A minibinder against a Zhihengliuella methyltransferase family protein

The target is a methyltransferase family protein from Zhihengliuella, or possibly one domain of it. Its site is almost entirely helical, a stretch of aliphatic and aromatic side chains interspersed with threonines and a few other polar or charged residues.

Target sequence: MSPKPVLVTPATRFAGISMIGAGVALAARATKVSAPTDMAEPDRLVSTGPYAISRNPMYVAWTLIYVGLGLARKNVWTLALLPAVLVTTHLTIKREERRLREKFGPRYLAYAEKVRRYI

Starting binder sequence: QSVDERFEFLEKLADILMKSKSPKIAKKAKKFKKILKIMKKIYKLMQYEPPEDEDGEEEFFRAFFSERNMSQMLNPMAFMLIAIVPED

Predicted complex (target, then binder):
């Protein structure tokens, strides 16, 4: 039995392309909001726009793109590996959040109390 | 662990897959390696200190190819590359 027949519909391809588009738009918006603050000032913590909804909007964006590509390309193995993507990326993000806590201290803790890590 | 090391690992993995007996896997791996090389080059170009006259567009591209964003993107890219093996 082929693992792909359920994924080979026009609706699945359209959903995949839509998710890629949504992920690209989210990534672009999050980048635009964070770019000026990340450059020059170690005391600036981005918490607006997409960062008001998620502490890691880029991860949400890349996950959307990953799942969307799996759907649009009709690759069930891309979708089957999603748990591994989520786990490895989660570990990367915990490491980066530790660095942010060390850099911003109480400001980061206050932000983390109000905004979820992902969604 | 570093973004540079992860690019190198993915390039080596693509090299192994390019030697696959399956022409389909080899072709996809070659395309993936091209993309990885371009991304690595842009990433490295964006790691220098920004000039004082950097405009908003330049600032956006440097932030998009930041170490933080690349480290989050390379995880799903690695698994997209791995996923081509069972297709054959």
């Amino acid at each position: 039995m082929s693992p792909k027949p359920v994924l080979v519909t026009p609706a699945t391809r359209f959903a995949g392309i839509s998710m890629i588009g949504a992920g690209v738009a989210l990534a672009a918006r999050a980048t635009k909001v964070s770019a000026p603050t990340d450059m020059a000032e170690p005391d600036r913590l981005v918490s607006t726009g997409p960062y008001a909804i998620s502490r890691n909007p880029m991860y949400v964006a890349w996950t959307l793109i990953y799942v969307g590509l799996g759907l649009a390309r009709k690759n069930v193995w891309t979708l089957a590996l999603l748990p591994a993507v989520l786990v490895t990326t989660h570990l990367t993000i915990k490491r980066e959040e530790r660095r942010l806590r060390e850099k911003f201290g109480p400001r980061y803790l206050a932000y983390a109390e109000k905004v979820r890590r992902y969604i | 662990q570093s973004v540079d090391e992860r690019f190198e690992f993915l390039e080596k993995l693509a090299d192994i897959l390019m030697k696959s007996k399956s022409p389909k896997i080899a072709k996809k791996a070659k395309k993936f390696k091209k993309i990885l090389k371009i991304m690595k080059k842009i990433y490295k170009l964006m790691q220098y200190e920004p000039p004082e006259d950097e405009d908003g567009e330049e600032e956006f591209f440097r932030a998009f190819f930041s170490e933080r964003n690349m480290s989050q993107m390379l995880n799903p890219m690695a698994f997209m590359l791995i996923a081509i093996v069972p297709e054959d």

The binder has 88 residues. Its third helix lies against the target from Ala28 to Met39, and its fourth runs from target Glu96, past Trp62 and Tyr66, to Trp77. Every structure and binding effect described here is predicted by computation rather than measured. Each round mutates the reference, the best design so far, and is compared with it.

Round 1 introduces P50W in a binder loop, and the variant's engagement with the target likely fades. Pro50 rests against target Met39, whereas the tryptophan finds no lasting partner, and binder Glu59, Phe64 and Arg68 also give up contacts. Proline restricts the backbone, so replacing it may disturb the loop and the helices beyond.

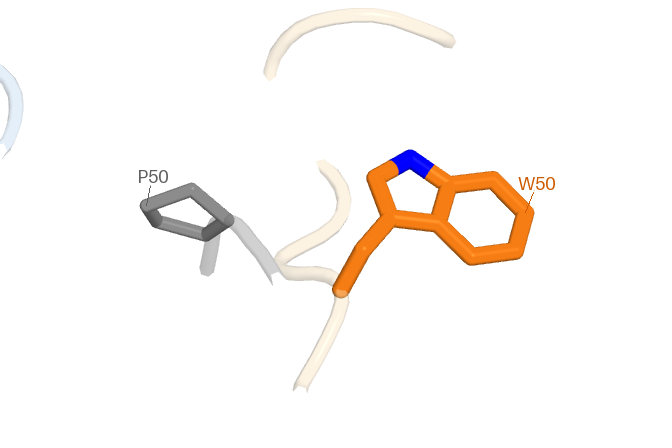
P50W is shown with the old binder laid onto the new pose, the old side chain gray and the new orange; target residues, blue in other close-ups, are too distant to appear. These views use one predicted model apiece and draw its polar contacts as dashes; only those that persist from model to model count as bonds in the text.

Round 2 makes R62K in the third helix, which is predicted to impair binding severely. Arg62 lies against target Met39, but with lysine the binder cannot be placed reliably. Since the charge is unchanged, arginine's longer reach or flat guanidinium group may be what matters.

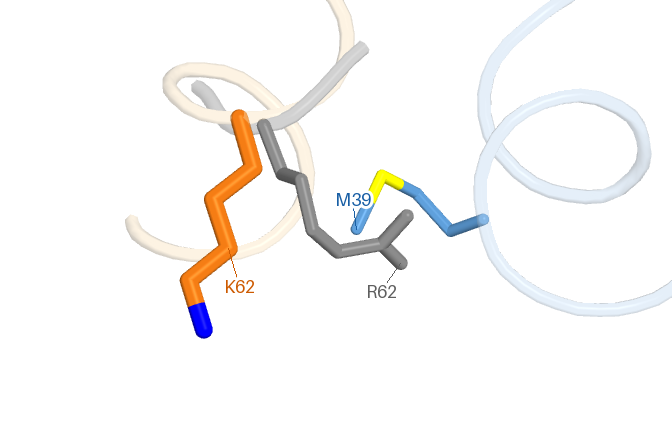
R62K is shown beside target Met39.

With F64H in the third helix and N69E in the fourth, the round 3 binder likely ranks far below the reference. Phe64 originally meets target Thr31 and Trp62, and Asn69 meets target Met58. Added polarity may be costly on this largely nonpolar surface, but the variant's placement is uncertain and the two effects cannot be separated.

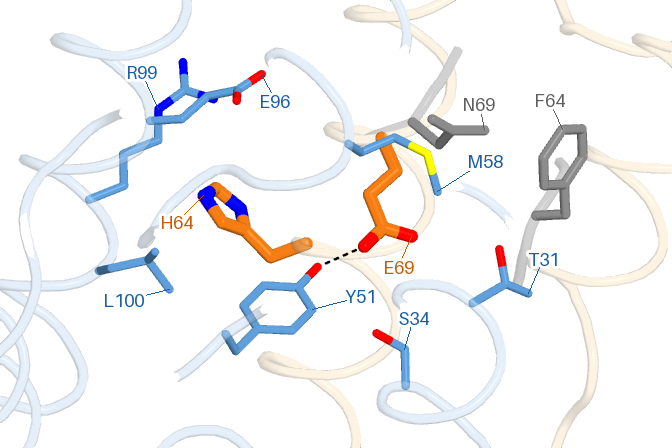
F64H and N69E are shown with target residues including Thr31, Met58 and Glu96.

Round 4 combines N69T, M73F and M80I in the fourth helix, and engagement is expected to weaken. Thr69 only grazes target Met58, while Phe73 preserves the contact with target Trp62. Ile80 keeps target Tyr66 but misses Leu69, which the longer methionine reaches. Shorter side chains may loosen the fit, although hydrogen bonds also shift elsewhere.

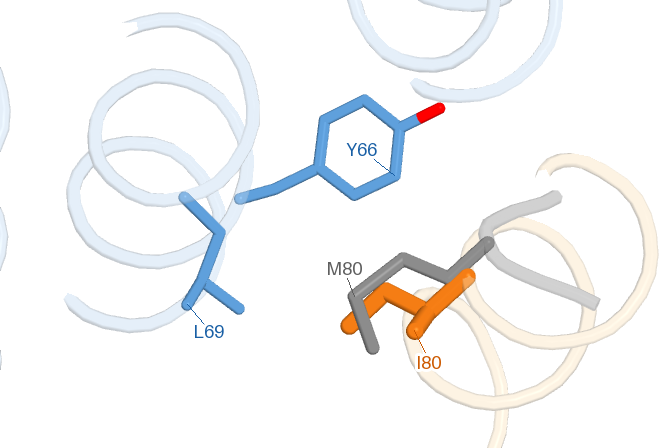
M80I is shown with target Tyr66 and Leu69.

Round 5 pairs F79L and I82W in the fourth helix, and together they impair computed binding. Phe79 spreads across target Tyr66, Leu81, Ala84, Val85 and Thr88, with binder Ile82 also on Leu81. Leucine may underfill this patch while tryptophan crowds it, but no dependable model of the complex emerges to show either.

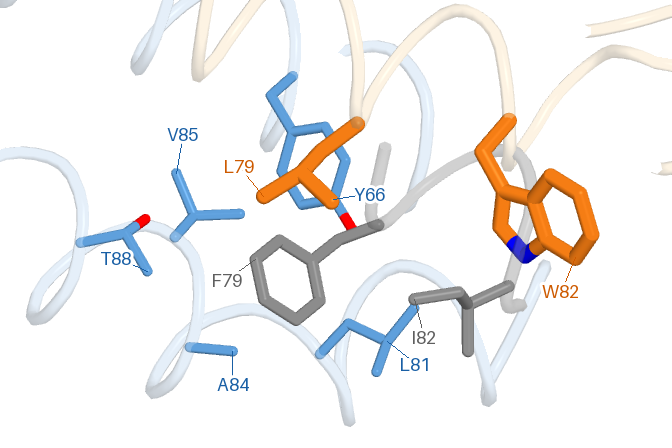
F79L and I82W are shown with target Tyr66, Leu81, Ala84, Val85 and Thr88.

With F64M in the third helix, the round 6 binder likely ranks alongside the reference, and the mutation is not kept. Methionine loses the ring's contact with target Trp62 and only brushes Thr31, while binder Arg68 and Gln72 exchange hydrogen bonds for packing. An aromatic ring therefore seems dispensable here, at least when the replacement is hydrophobic.

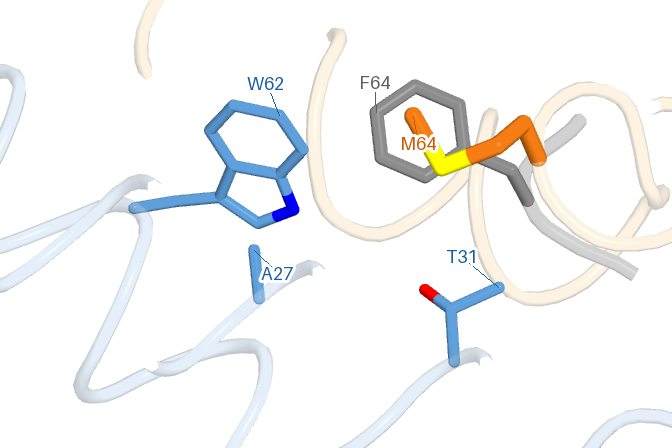
F64M is shown with target Ala27, Thr31 and Trp62.

Round 7 joins F64W in the third helix to R68L and E87D in the fourth, and engagement likely falls sharply. In the reference, Arg68 forms a salt bridge with target Glu96 and a hydrogen bond with Asn56, while binder Glu87 hydrogen-bonds to target Asn75. Leucine cannot make arginine's polar interactions. With the variant's position unresolved, however, the larger ring or shorter acid could also be responsible.

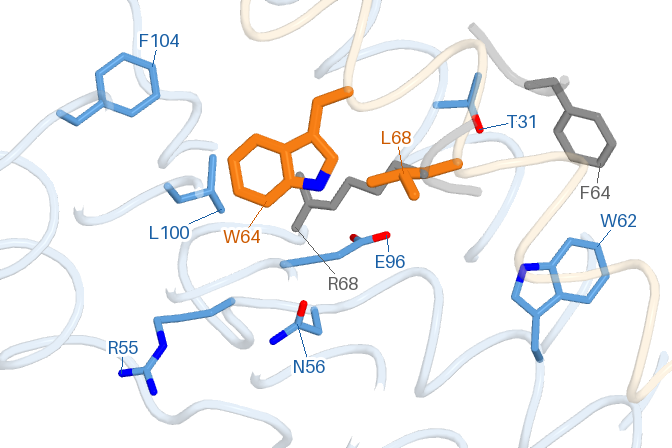
F64W and R68L are laid onto the earlier design's pose, near target Thr31, Asn56, Trp62 and Glu96.

Round 8 brings R62V and F64R to the third helix and I82V to the fourth, a set predicted to impair binding greatly. The valines shorten side chains that touch target Met39 and Leu81, and Arg64 puts a charge where a ring meets target Trp62. Any of these could be costly, and the modelling settles on no clear arrangement.

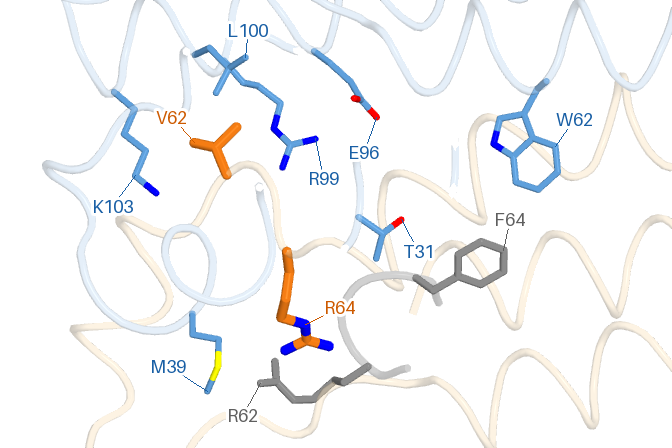
R62V and F64R are laid onto the earlier design's pose, with target residues including Thr31, Met39 and Trp62.

With F60D in the third helix and Q72D in the fourth, the round 9 binder likely falls far below the reference. Phe60 covers target Ala28, Thr31 and Lys32, while Gln72 touches target Ile93 and hydrogen-bonds to the backbone of Tyr59. The new contacts are uncertain, but aspartate offers neither a broad nonpolar face nor glutamine's reach, and it tends to destabilize helices.

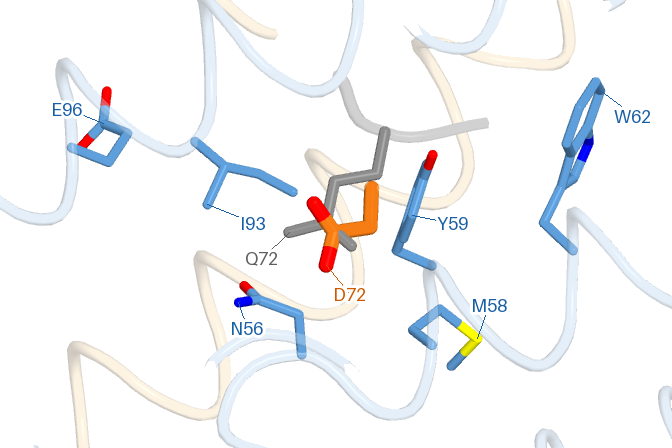
Q72D is shown with target residues including Tyr59, Ile93 and Glu96.

Round 10 makes F64E and F79S, one in each contacting helix, and predicted engagement drops steeply. The rings that meet target Trp62 and the patch around Val85 give way to an acid and a small hydroxyl-bearing side chain. Lost hydrophobic burial is a plausible cause, though no trustworthy binding geometry is found.

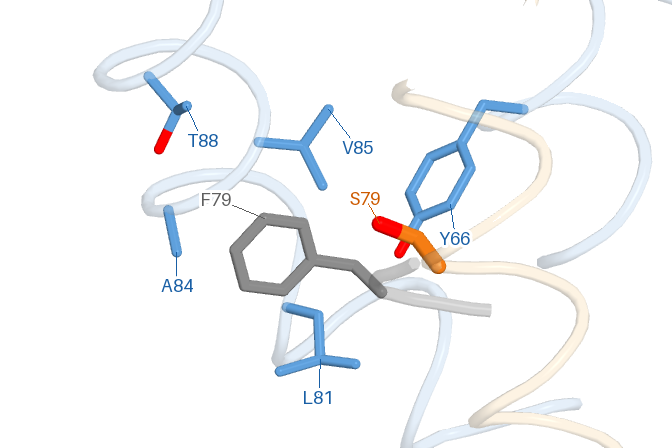
F79S is shown with target Tyr66, Leu81, Ala84, Val85 and Thr88.

Round 11 combines E54D in a loop, F60M in the third helix and E87M in the fourth, which together impair modelled binding. Glu54 has no persistent target partner. The likelier costs are losing the ring against target Ala28, Thr31 and Lys32, or the hydrogen bond to target Asn75, but the variant's placement is too doubtful to decide.

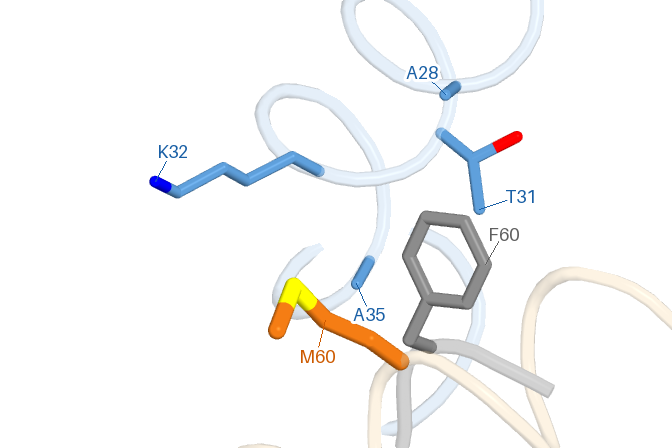
F60M is shown with target Ala28, Thr31, Lys32 and Ala35.

With R68K, P76L and P86L, all in the fourth helix, the round 12 binder likely ranks above the reference. Lys68 keeps the salt bridge to target Glu96, though not the hydrogen bond to Asn56. Leu76 lies against target Trp62 and Tyr66, where proline meets Tyr66 and Val85. Leu86 stays on target Trp77 and adds a backbone hydrogen bond to it. Proline lacks the amide hydrogen that helices use for bonding, so the leucines may regularize the helix while supplying nonpolar surface. No single mutation can be credited, and all three pass into the new reference.

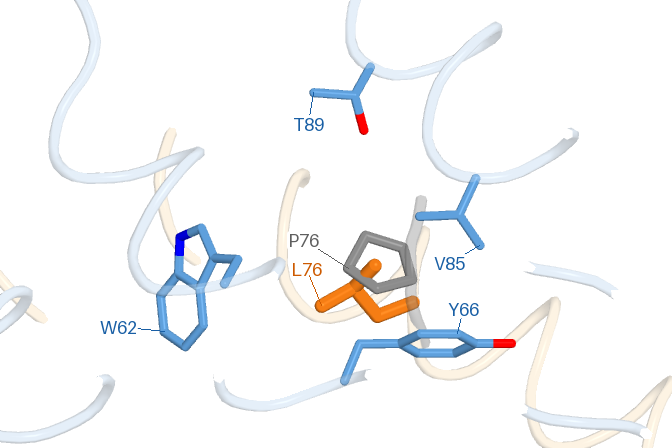
P76L is shown with target Trp62, Tyr66, Val85 and Thr89.

Round 13 adds N75L and E87N to the same helix, and engagement likely intensifies. Binder position 75 trades a hydrogen bond to target Thr88 for light contact with Thr88 and Thr89. Binder Asn87 settles against target Asn75, which Glu87 only skims in the reference. Binder Phe64 and Asn69 gain contact with target Trp62, although Gln72 loses hydrogen bonds, so the benefit may come from an adjusted overall fit. Both mutations are carried forward.

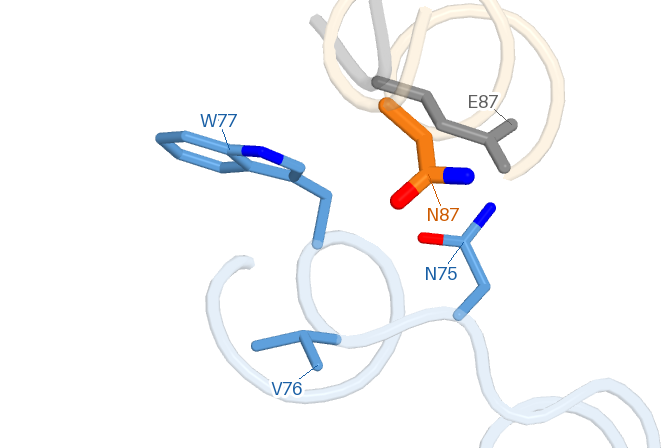
E87N is shown with target Asn75, Val76 and Trp77.

Round 14 makes K40E in the second helix, P51H in a loop and M80E in the fourth helix, leaving predicted binding about the same. Positions 40 and 51 make no stable target contact before or after. Met80 lies on target Tyr66 and Leu69, whereas Glu80 hydrogen-bonds to target Thr78, perhaps offsetting the lost packing. The reference stands.

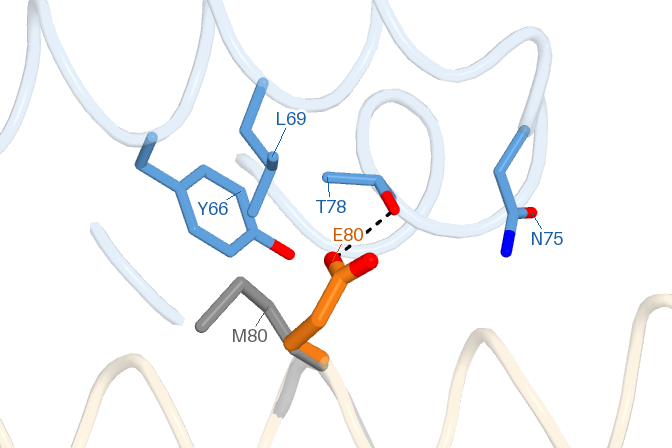
M80E is shown with target Tyr66, Leu69, Asn75 and Thr78.

With the loop mutations Y48N and P51H and the third-helix mutation E59K, the round 15 binder likely ranks level with the reference. Neither loop position engages the target steadily. Glu59 touches target Ala35, while Lys59 reaches target Pro36 and Thr37 and hydrogen-bonds to the latter's backbone. The exchange appears even, and none of the mutations is kept.

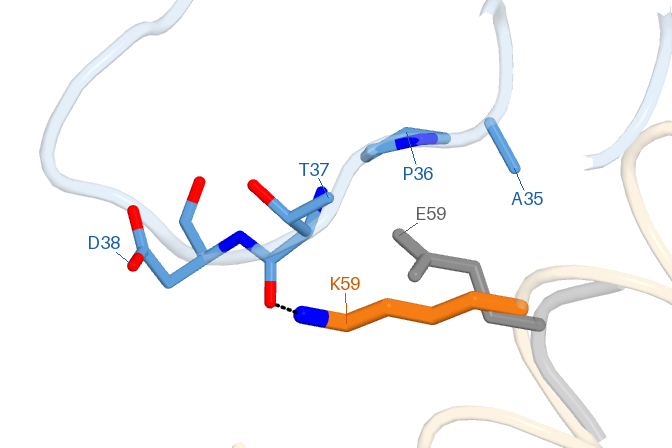
E59K is shown with target Ala35, Pro36, Thr37 and Asp38.

Round 16 places I84D in the fourth helix, and engagement is expected to strengthen. Ile84 makes only glancing contact with target Asn75. Aspartate hydrogen-bonds to that residue and forms a salt bridge with target Arg73. An underused hydrophobic side chain thus gives way to one that complements its polar neighbours, which probably explains the gain. This variant becomes the reference.

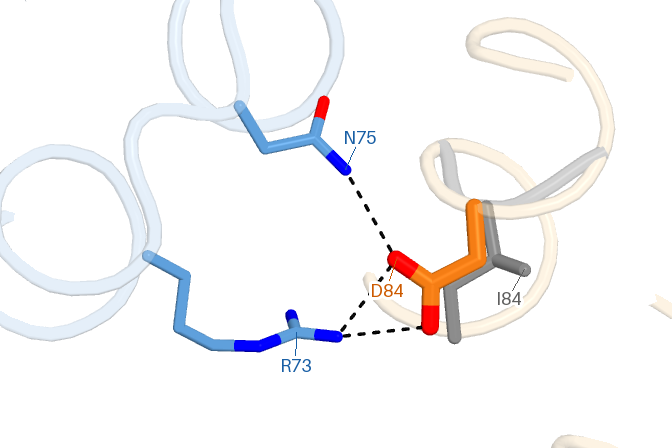
I84D is shown with target Arg73 and Asn75.

Round 17 combines L75N, A83V and N87L in the fourth helix, and they markedly impair computed binding. The restored asparagine scarcely reaches target Thr88, where leucine sits firmly. Val83 trades target Thr78 for Leu81, and Leu87 leaves target Asn75 for Leu81 and a backbone hydrogen bond to Trp77. Binder Phe64, Leu76 and Met80 all lose contacts, suggesting that added bulk near the helix end shifts the wider interface, though the reversion may also contribute.

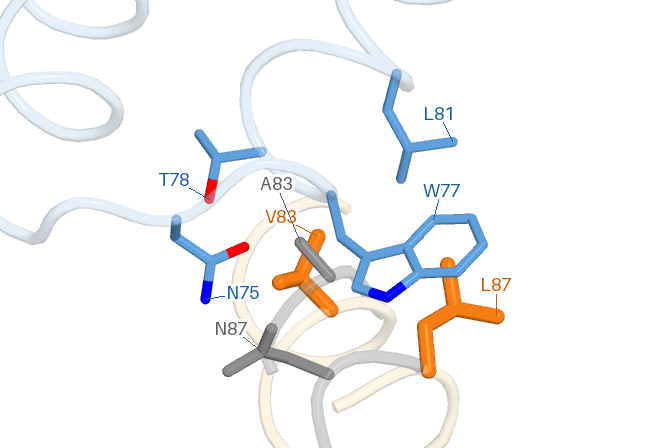
A83V and N87L are shown with target Asn75, Trp77, Thr78 and Leu81.

Round 18 makes E59K alone, and engagement likely remains steady. Glu59 here rests on target Ala35, Pro36 and Met39, while lysine moves to target Thr37 and forms a salt bridge with Asp38. The new ion pair apparently only repays the packing it replaces, and the mutation is not adopted.

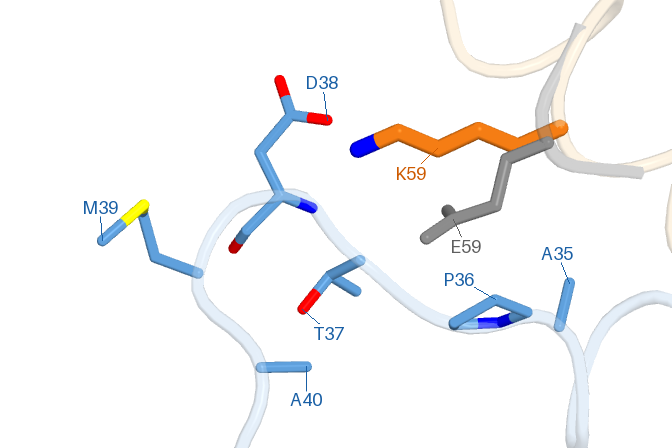
E59K is shown with the target segment from Ala35 to Ala40.

The best design overall is that of round 16, which carries R68K, N75L, P76L, I84D, P86L and E87N. It is predicted to bind far better than the starting design, and its interface is modelled with confidence.

Final binder sequence: QSVDERFEFLEKLADILMKSKSPKIAKKAKKFKKILKIMKKIYKLMQYEPPEDEDGEEEFFRAFFSEKNMSQMLLLMAFMLIADVLND

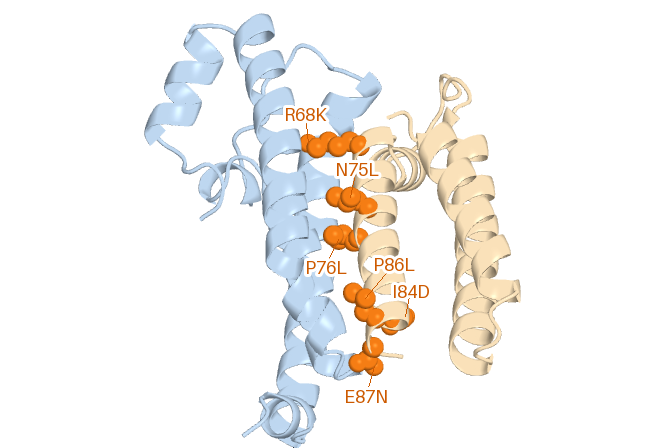
The final complex is shown with the target pale blue, the binder pale orange and the side chains that differ from the start as orange spheres.

Against this target, the predictions favor a fourth helix with a hydrophobic middle and complementary charges on either side. Binder Met73, Leu76 and Phe79 cover the surface around target Trp62, Tyr66 and Val85, while binder Leu75, Ile82 and Leu86 meet target Thr88, Leu81 and Trp77 respectively. A positive side chain at binder position 68 pairs with target Glu96, and aspartate at 84, the only gain traced to a single mutation, pairs with target Arg73. The favored helix also has glutamine at 72, a small alanine at 83 and asparagine at 87, although these positions change only alongside others.

On the third helix, the predictions favor phenylalanine at 60, phenylalanine or methionine at 64, and arginine at 62, a preference that the final contacts do not explain. Position 59 accepts either charge, and position 80 on the fourth helix appears to tolerate glutamate. The clearest things to avoid are lysine at 62 and tryptophan in place of loop Pro50. The combined mutations also argue against charged or small polar residues at 60, 64 and 79, added hydrophobic bulk at 83 and 87, and prolines at 76 and 86.